A tyrosine at the end of a proline-rich loop stands out in this site on muconolactone Delta-isomerase, where loops meet neighbouring helices. The binder is a nanobody. All structures and binding changes here come from computational prediction rather than observation.

The target sequence: MLFLIHFEVTVPADTPTELKEQLRQGEHARAFEFIEAGKLRRIWRPVGTADTCCIWEADSLEELHAAVRSLPLYPYMKLSVTPLVEHPVAVAWKKEHGPMPAF

The starting nanobody: QVQLVESGGGLVQAGGSLRLSCAASGSTSDIDMMGWYRQAPGKERELVAAIYVINGIIYYADSVKGRFTISRDNAKNTVYLQMNSLKPEDTAVYYCAADVDGGNYRYWGQGTQVTVSS

This is the structural model for those sequences.
Amino acid sequence: MLFLIHFEVTVPADTPTELKEQLRQGEHARAFEFIEAGKLRRIWRPVGTADTCCIWEADSLEELHAAVRSLPLYPYMKLSVTPLVEHPVAVAWKKEHGPMPAF
Amino acid sequence: QVQLVESGGGLVQAGGSLRLSCAASGSTSDIDMMGWYRQAPGKERELVAAIYVINGIIYYADSVKGRFTISRDNAKNTVYLQMNSLKPEDTAVYYCAADVDGGNYRYWGQGTQVTVSS
């Protein structure tokens, strides 16, 4: 299953700079593990923001929840999660033309 | 709601050791982070050590690295601060804190005095 996820991160103002940096480094390392596992499929910055937008693959809601909770910045995240299905246009294209164009 | 009960403070000679304990009760499943803060007379309260519950990330302030160790007993919702090689500069009231909902709610213990004599 694929999920569109928007992350908004707000770290408390009294957080020490060293702790912020430690959390960011851990976040990058954890995200790389998910990329290598084929779970974090795409990741972007929404234009004009410090937010994150991504396509996440998980086999269940429980898997997705556990994965997101393992991110170091999870306590400071607000998420919106949109589950996705194949669009009828994509289904029709594949029948007639083969795979969707690559990015 | 979260309640925090601290113990283990006291008077100690420089170079000595103390172990602080903080037991959490109430709605403890929502705790994201537990930490120890301290406030010396005339100073601002500072974060000394913290542990993140889910992922086990640990933080120490530079002034205590190598001397203090934070640990957590998950089964008992209890956090410890082992303080070794204590210095007069470590004299402060030590507060246990628990963060819920990314720090939108922070619960405090009553504080325990640590006094290090030279």

Numbering runs sequentially along each chain, not by an antibody scheme. Mutations are always in the nanobody, and each mutant is built on and compared with the working design, the best so far.

Q: Statement: N55S would impair predicted recognition of the target. True?

A: Not true; predicted recognition improves. In CDR2, N55 only grazes target S70, L71 and P72, whereas serine settles against P72. The smaller side chain probably fits more easily beside the proline ring. N55S enters the working design.

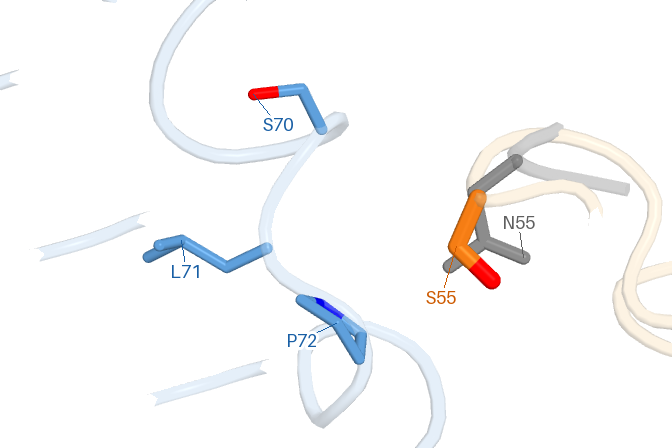
N55S near target S70, L71 and P72, with the old side chain gray, the new one orange and target residues blue. Dashes in these pictures mark polar contacts in a single prediction; only those that persist from model to model count as bonds in the text.

Q: Which direction does the predicted affinity move with D32L, I54L and D101E?

A: Upward. In CDR1, leucine 32 keeps aspartate's contact with target P75 and adds Y74, putting a nonpolar group against those rings. In CDR2, position 54 keeps target R69 but loses S70. In CDR3, D101 has no lasting contact, while the longer glutamate forms a salt bridge with R69 and both touches and hydrogen-bonds to Y74. Nanobody I57 also gains target Q22, and nanobody D99 hydrogen-bonds to target Y76. The credit cannot be divided, and all three mutations carry forward.

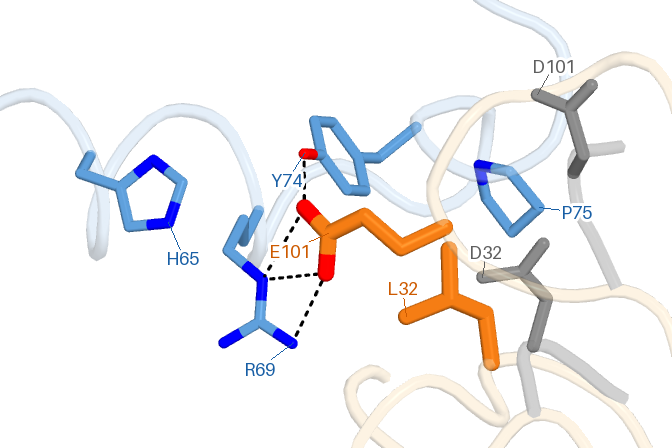
D32L and D101E with target H65, R69, Y74 and P75.

Q: Assume Y59L were introduced. Is binding predicted to drop?

A: Yes, it is predicted to drop sharply. Y59 in CDR2 lies across target P16, E18 and L19, and with leucine the model finds no reliable placement for the nanobody. This patch seems to need a broad ring, beyond mere hydrophobicity. Y59 stays.

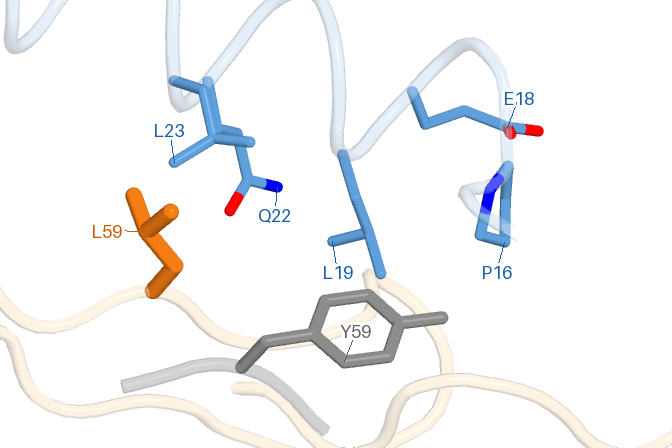
Y59L with target P16, E18, L19, Q22 and L23.

Q: Is predicted binding impaired by L32Y, Y52I, Y59N and E101V?

A: Yes, severely, and the modelled complex becomes uncertain. Y52 in CDR2 normally nestles among target L19, L23, P75 and Y76 and hydrogen-bonds to Y76. Isoleucine cannot make that bond, valine cannot replace E101's salt bridge, and position 59 loses its ring while 32 grows bulkier. Any of these could contribute, and none is kept.

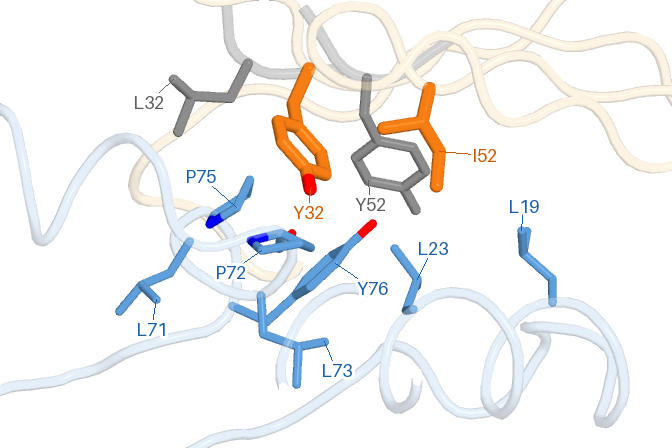
L32Y and Y52I with target L19, L23 and the stretch including L71, P72, L73, P75 and Y76.

Q: Statement: Y52M would impair predicted recognition of the target. True?

A: True, it is impaired in the model. Methionine still reaches target L23, P75 and Y76 but gives up L19 and the hydrogen bond to Y76. Tyrosine's ring and hydroxyl apparently span helix and loop in a way that a flexible nonpolar chain cannot. Y52 stays.

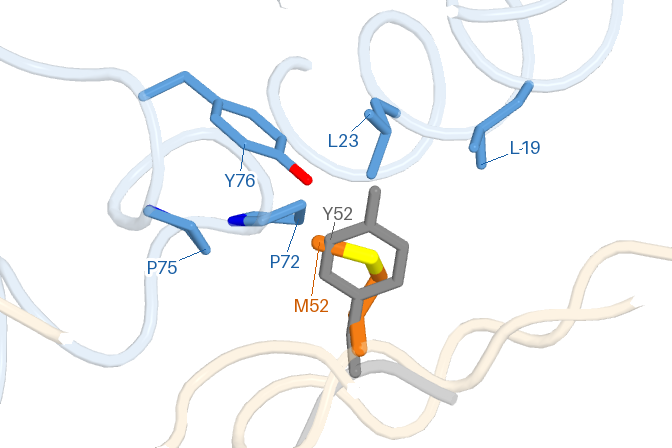
Y52M with target L19, L23, P72, P75 and Y76.

Q: Which way does the predicted affinity move with Y52N, Y59N and R106K?

A: Steeply downward, with no trustworthy docking. Two small amides replace the rings that cover target L19 and its neighbours, a likely cause. R106 in CDR3 forms a salt bridge with target D14; lysine keeps the charge, but its separate effect is unknown. The working design is unchanged.

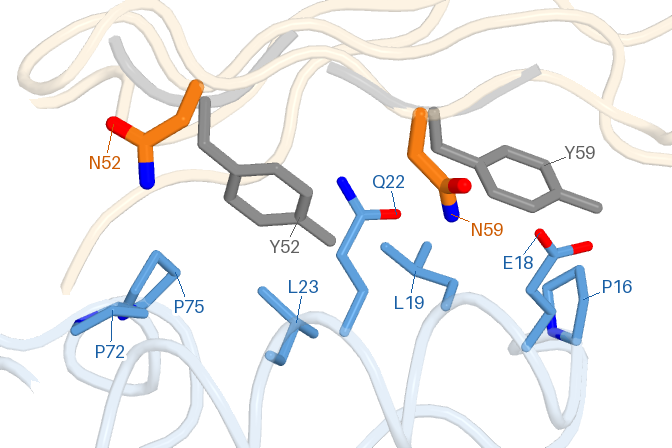
Y52N and Y59N laid onto the earlier design's pose, with target P16, E18, L19, Q22, L23, P72 and P75.

Q: Assume M33I, L54F, N104T and Y105E were introduced. Is binding predicted to drop?

A: No, it is predicted to rise. In CDR1, M33 only brushes target Y76, whereas branched isoleucine rests against both P75 and Y76. F54 meets target R69 as leucine does, and an aromatic face can suit arginine. CDR3 positions 104 and 105 make no persistent target contact before or after. The nanobody's I57 loses target L23, and its D99 loses the bond to Y76. Better packing at 33 is a plausible but unisolated explanation. All four join the working design.

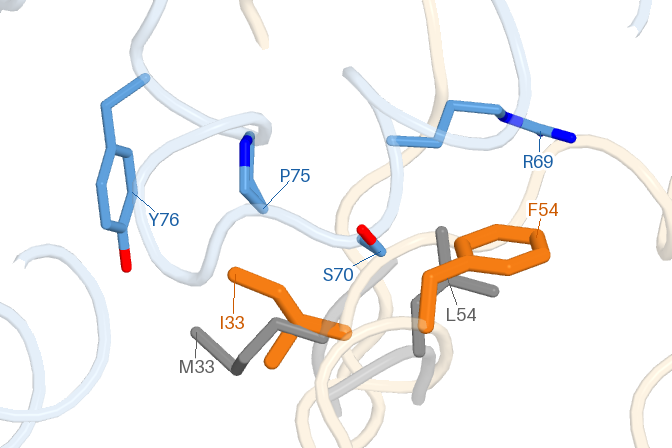
M33I and L54F with target R69, S70, P75 and Y76.

Q: Is modelled binding impaired by I33M, S55V and G56P?

A: Yes, impaired. Methionine 33 again merely skims target Y76. Valine 55 adds target S70 to P72, and CDR2 position 56 stays off the target, though proline may constrain the loop. Nanobody I57 trades Q22 for L23, Y59 regains E18, and D99 recovers its bond to Y76. These gains evidently do not compensate, and the mutant is set aside.

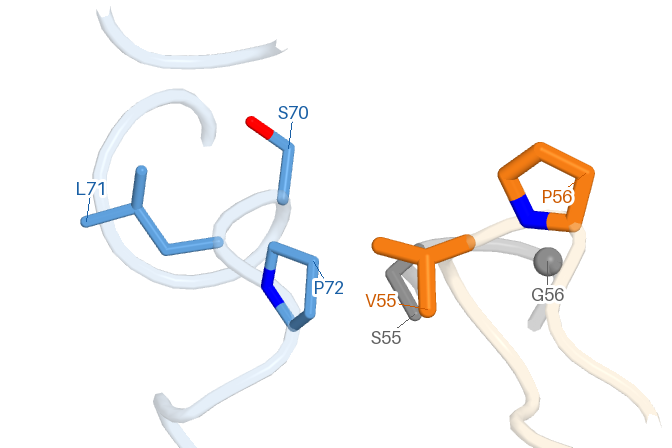
S55V and G56P with target S70, L71 and P72.

Q: Statement: Y59W would impair predicted recognition of the target. True?

A: Not true; predicted recognition stays about steady. Tryptophan covers target P16 and L19 just as tyrosine does, and nanobody I57 picks up L23. Together with Y59L, this suggests that the aromatic surface is what matters. With no clear gain, Y59 remains.

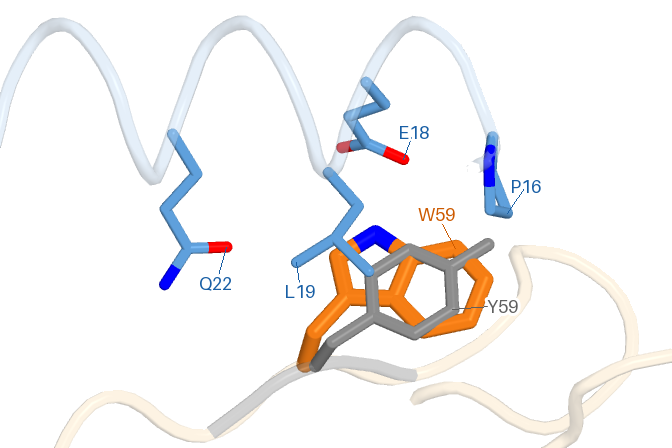
Y59W with target P16, E18, L19 and Q22.

Q: Which direction does the computed affinity move with L32I, Y52P, I57M and Y59R?

A: Far downward, and the model cannot place the nanobody with confidence. Both interface tyrosines disappear, while the side chains facing target Y74 and P75 (position 32) and Q22 and P72 (position 57, in CDR2) change shape. Losing the rings is probably enough to explain it. Nothing carries forward.

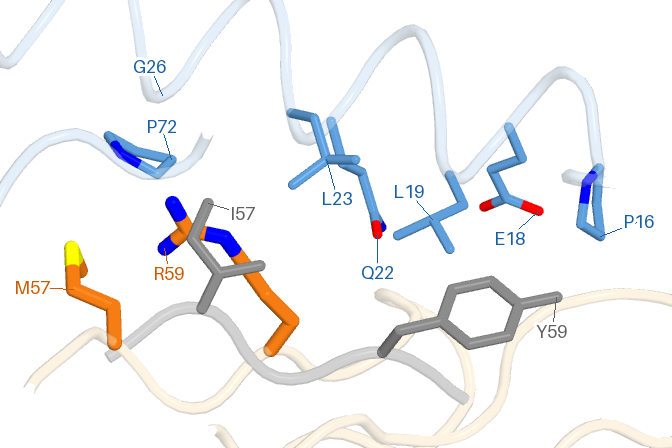
Y59R and I57M with target P16, E18, L19, Q22, L23, G26 and P72.

Q: Assume I33P, Y52L and I57Q were introduced. Is binding predicted to drop?

A: Yes, a large drop is predicted, and the nanobody shifts on the target. P33 retains target P75 and Y76, but L52 touches only L23 and P72, without the hydrogen bond, and Q57 loses Q22. Nanobody L32 leaves Y74, Y59 leaves P16, and framework K65 loses its salt bridge with target E18. New contacts, from nanobody L47 to L19, F54 to Y74 and D99 to Y76, appear not to make up for this. The working design stands.

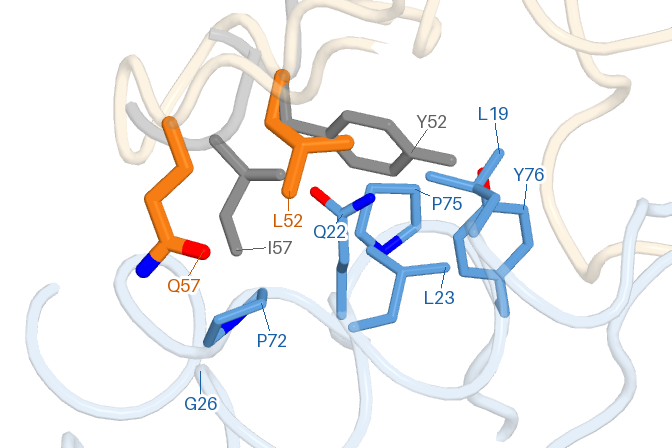
Y52L and I57Q with target L19, Q22, L23, G26, P72, P75 and Y76.

Q: Is predicted binding impaired by L32D, I33M, F54I and E101D?

A: Yes, impaired. All four restore starting residues. D32 loses target Y74, M33 loses P75 and hardly reaches Y76, and I54 still meets R69. The shorter D101 gives up R69 and Y74 and only grazes P75. Although nanobody I57 regains L23, the result supports the replaced residues as a group, and they stay.

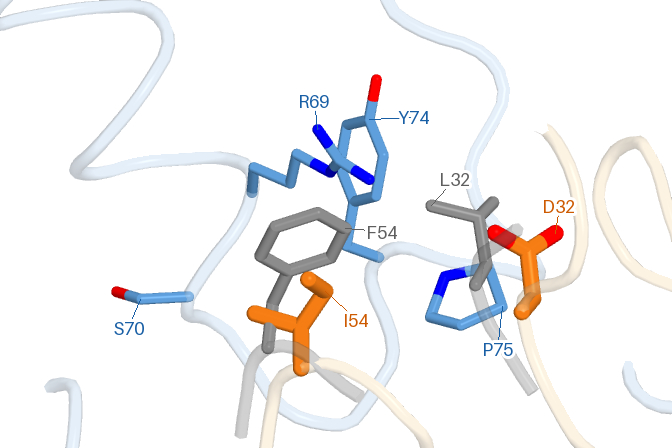
L32D and F54I with target R69, S70, Y74 and P75.

Q: Statement: Y52L, S55M, I58H and Y59L would impair predicted recognition of the target. True?

A: True, and heavily so, with no dependable modelled complex. Leucines replace both tyrosines, and Y59L alone already gives such a result. Methionine adds bulk beside target P72. I58 in CDR2 hydrogen-bonds to target Q22 through its backbone, so histidine need not break that bond, but its effect is hidden here. None is adopted.

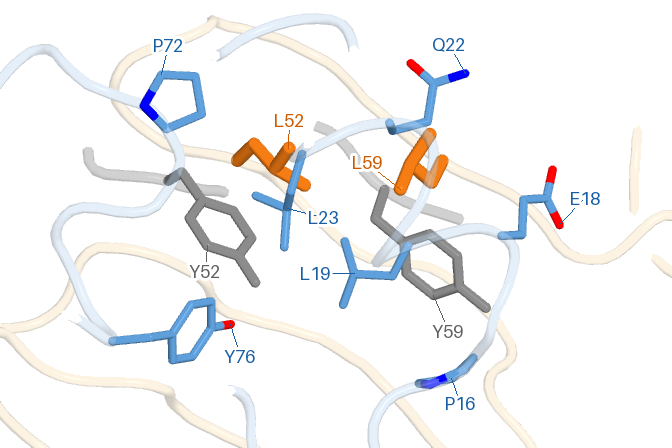
Y52L and Y59L with target P16, E18, L19, Q22, L23, P72 and Y76.

Q: Where does the predicted affinity go with L32F, I57G and Y59K?

A: Sharply downward, and the binding arrangement is left unresolved. Glycine removes the side chain lying against target Q22 and P72, and lysine takes the ring away from P16 and L19. With these likely costs present, phenylalanine's fit beside target Y74 and P75 cannot be judged. The mutant is dropped.

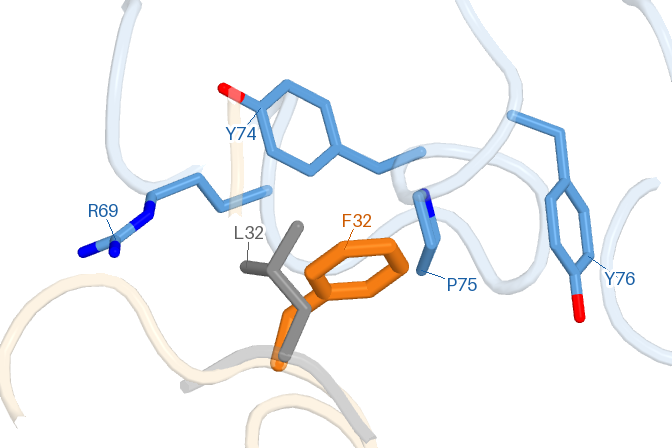
L32F laid onto the earlier design's pose, with target R69, Y74, P75 and Y76.

Q: Assume I33Q, Y59F and E101D were introduced. Is binding predicted to drop?

A: Yes, it is predicted to drop. Q33 loses target P75 and scarcely meets Y76. D101 keeps its contact and hydrogen bond with Y74 but not the salt bridge with R69, and nanobody K65 loses its bridge to E18. F59 still covers P16 and L19 and adds E18, while I57 gains L23, so positions 33 and 101 are the likelier causes. The working design is retained.

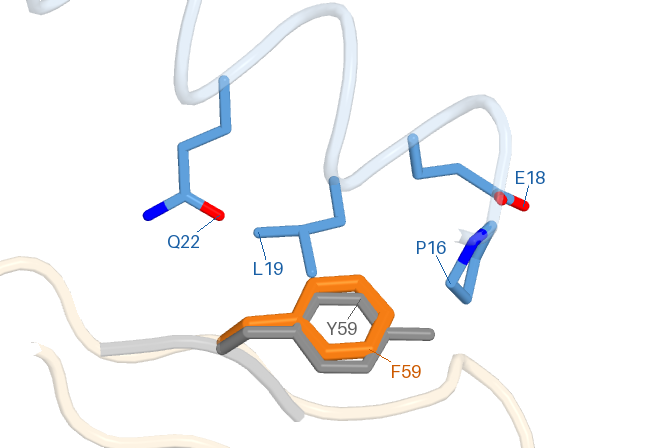
Y59F with target P16, E18, L19 and Q22.

Q: Is modelled binding impaired by I57A?

A: Yes, greatly, and no convincing placement emerges. I57 sits between target Q22 on the helix and P72 on the loop. Alanine's methyl group is presumably too small to bridge them. I57 stays.

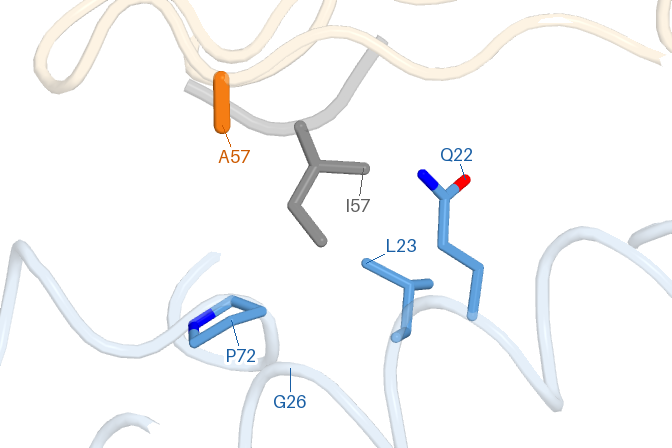
I57A with target Q22, L23, G26 and P72.

The best design overall carries D32L, M33I, I54F, N55S, D101E, N104T and Y105E. It is predicted to bind far better than the start, with a confidently modelled interface.

Its sequence: QVQLVESGGGLVQAGGSLRLSCAASGSTSDILIMGWYRQAPGKERELVAAIYVFSGIIYYADSVKGRFTISRDNAKNTVYLQMNSLKPEDTAVYYCAADVEGGTERYWGQGTQVTVSS

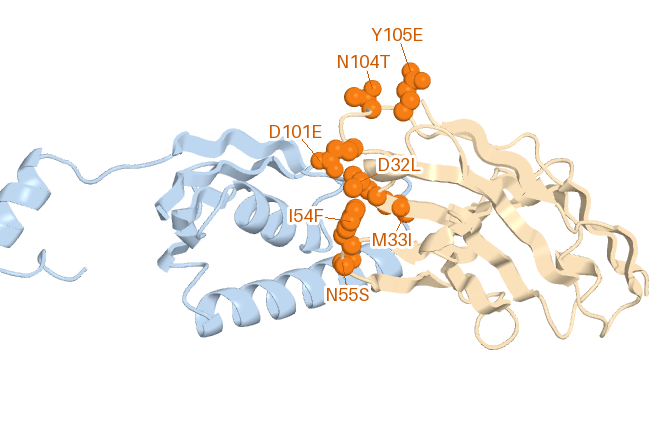
The whole final complex, with the target pale blue, the nanobody pale orange and side chains that differ from the start as orange spheres.

The predictions favor an interface built on CDR2. Position 52 wants tyrosine, contacting target L19, L23, P75 and Y76 and hydrogen-bonding to Y76. Position 59 wants a broad aromatic ring over target P16 and L19, with tyrosine and tryptophan about equal. Position 57 wants a substantial side chain such as isoleucine between target Q22 and P72, and position 55 favors serine over asparagine. Single mutations support each of these preferences.

Evidence from combined mutations favors nonpolar L32 and I33 against target Y74, P75 and Y76, F54 beside R69, and a glutamate at 101 long enough to engage both R69 and Y74. The modelled interface also includes the nanobody's I58 backbone bond to Q22, L47 against P16 and K65 paired with E18, though nanobody D62 remains close to that same negative charge. Above all, the predictions advise against nonaromatic residues at 52 or 59 and against trimming the side chain at 57.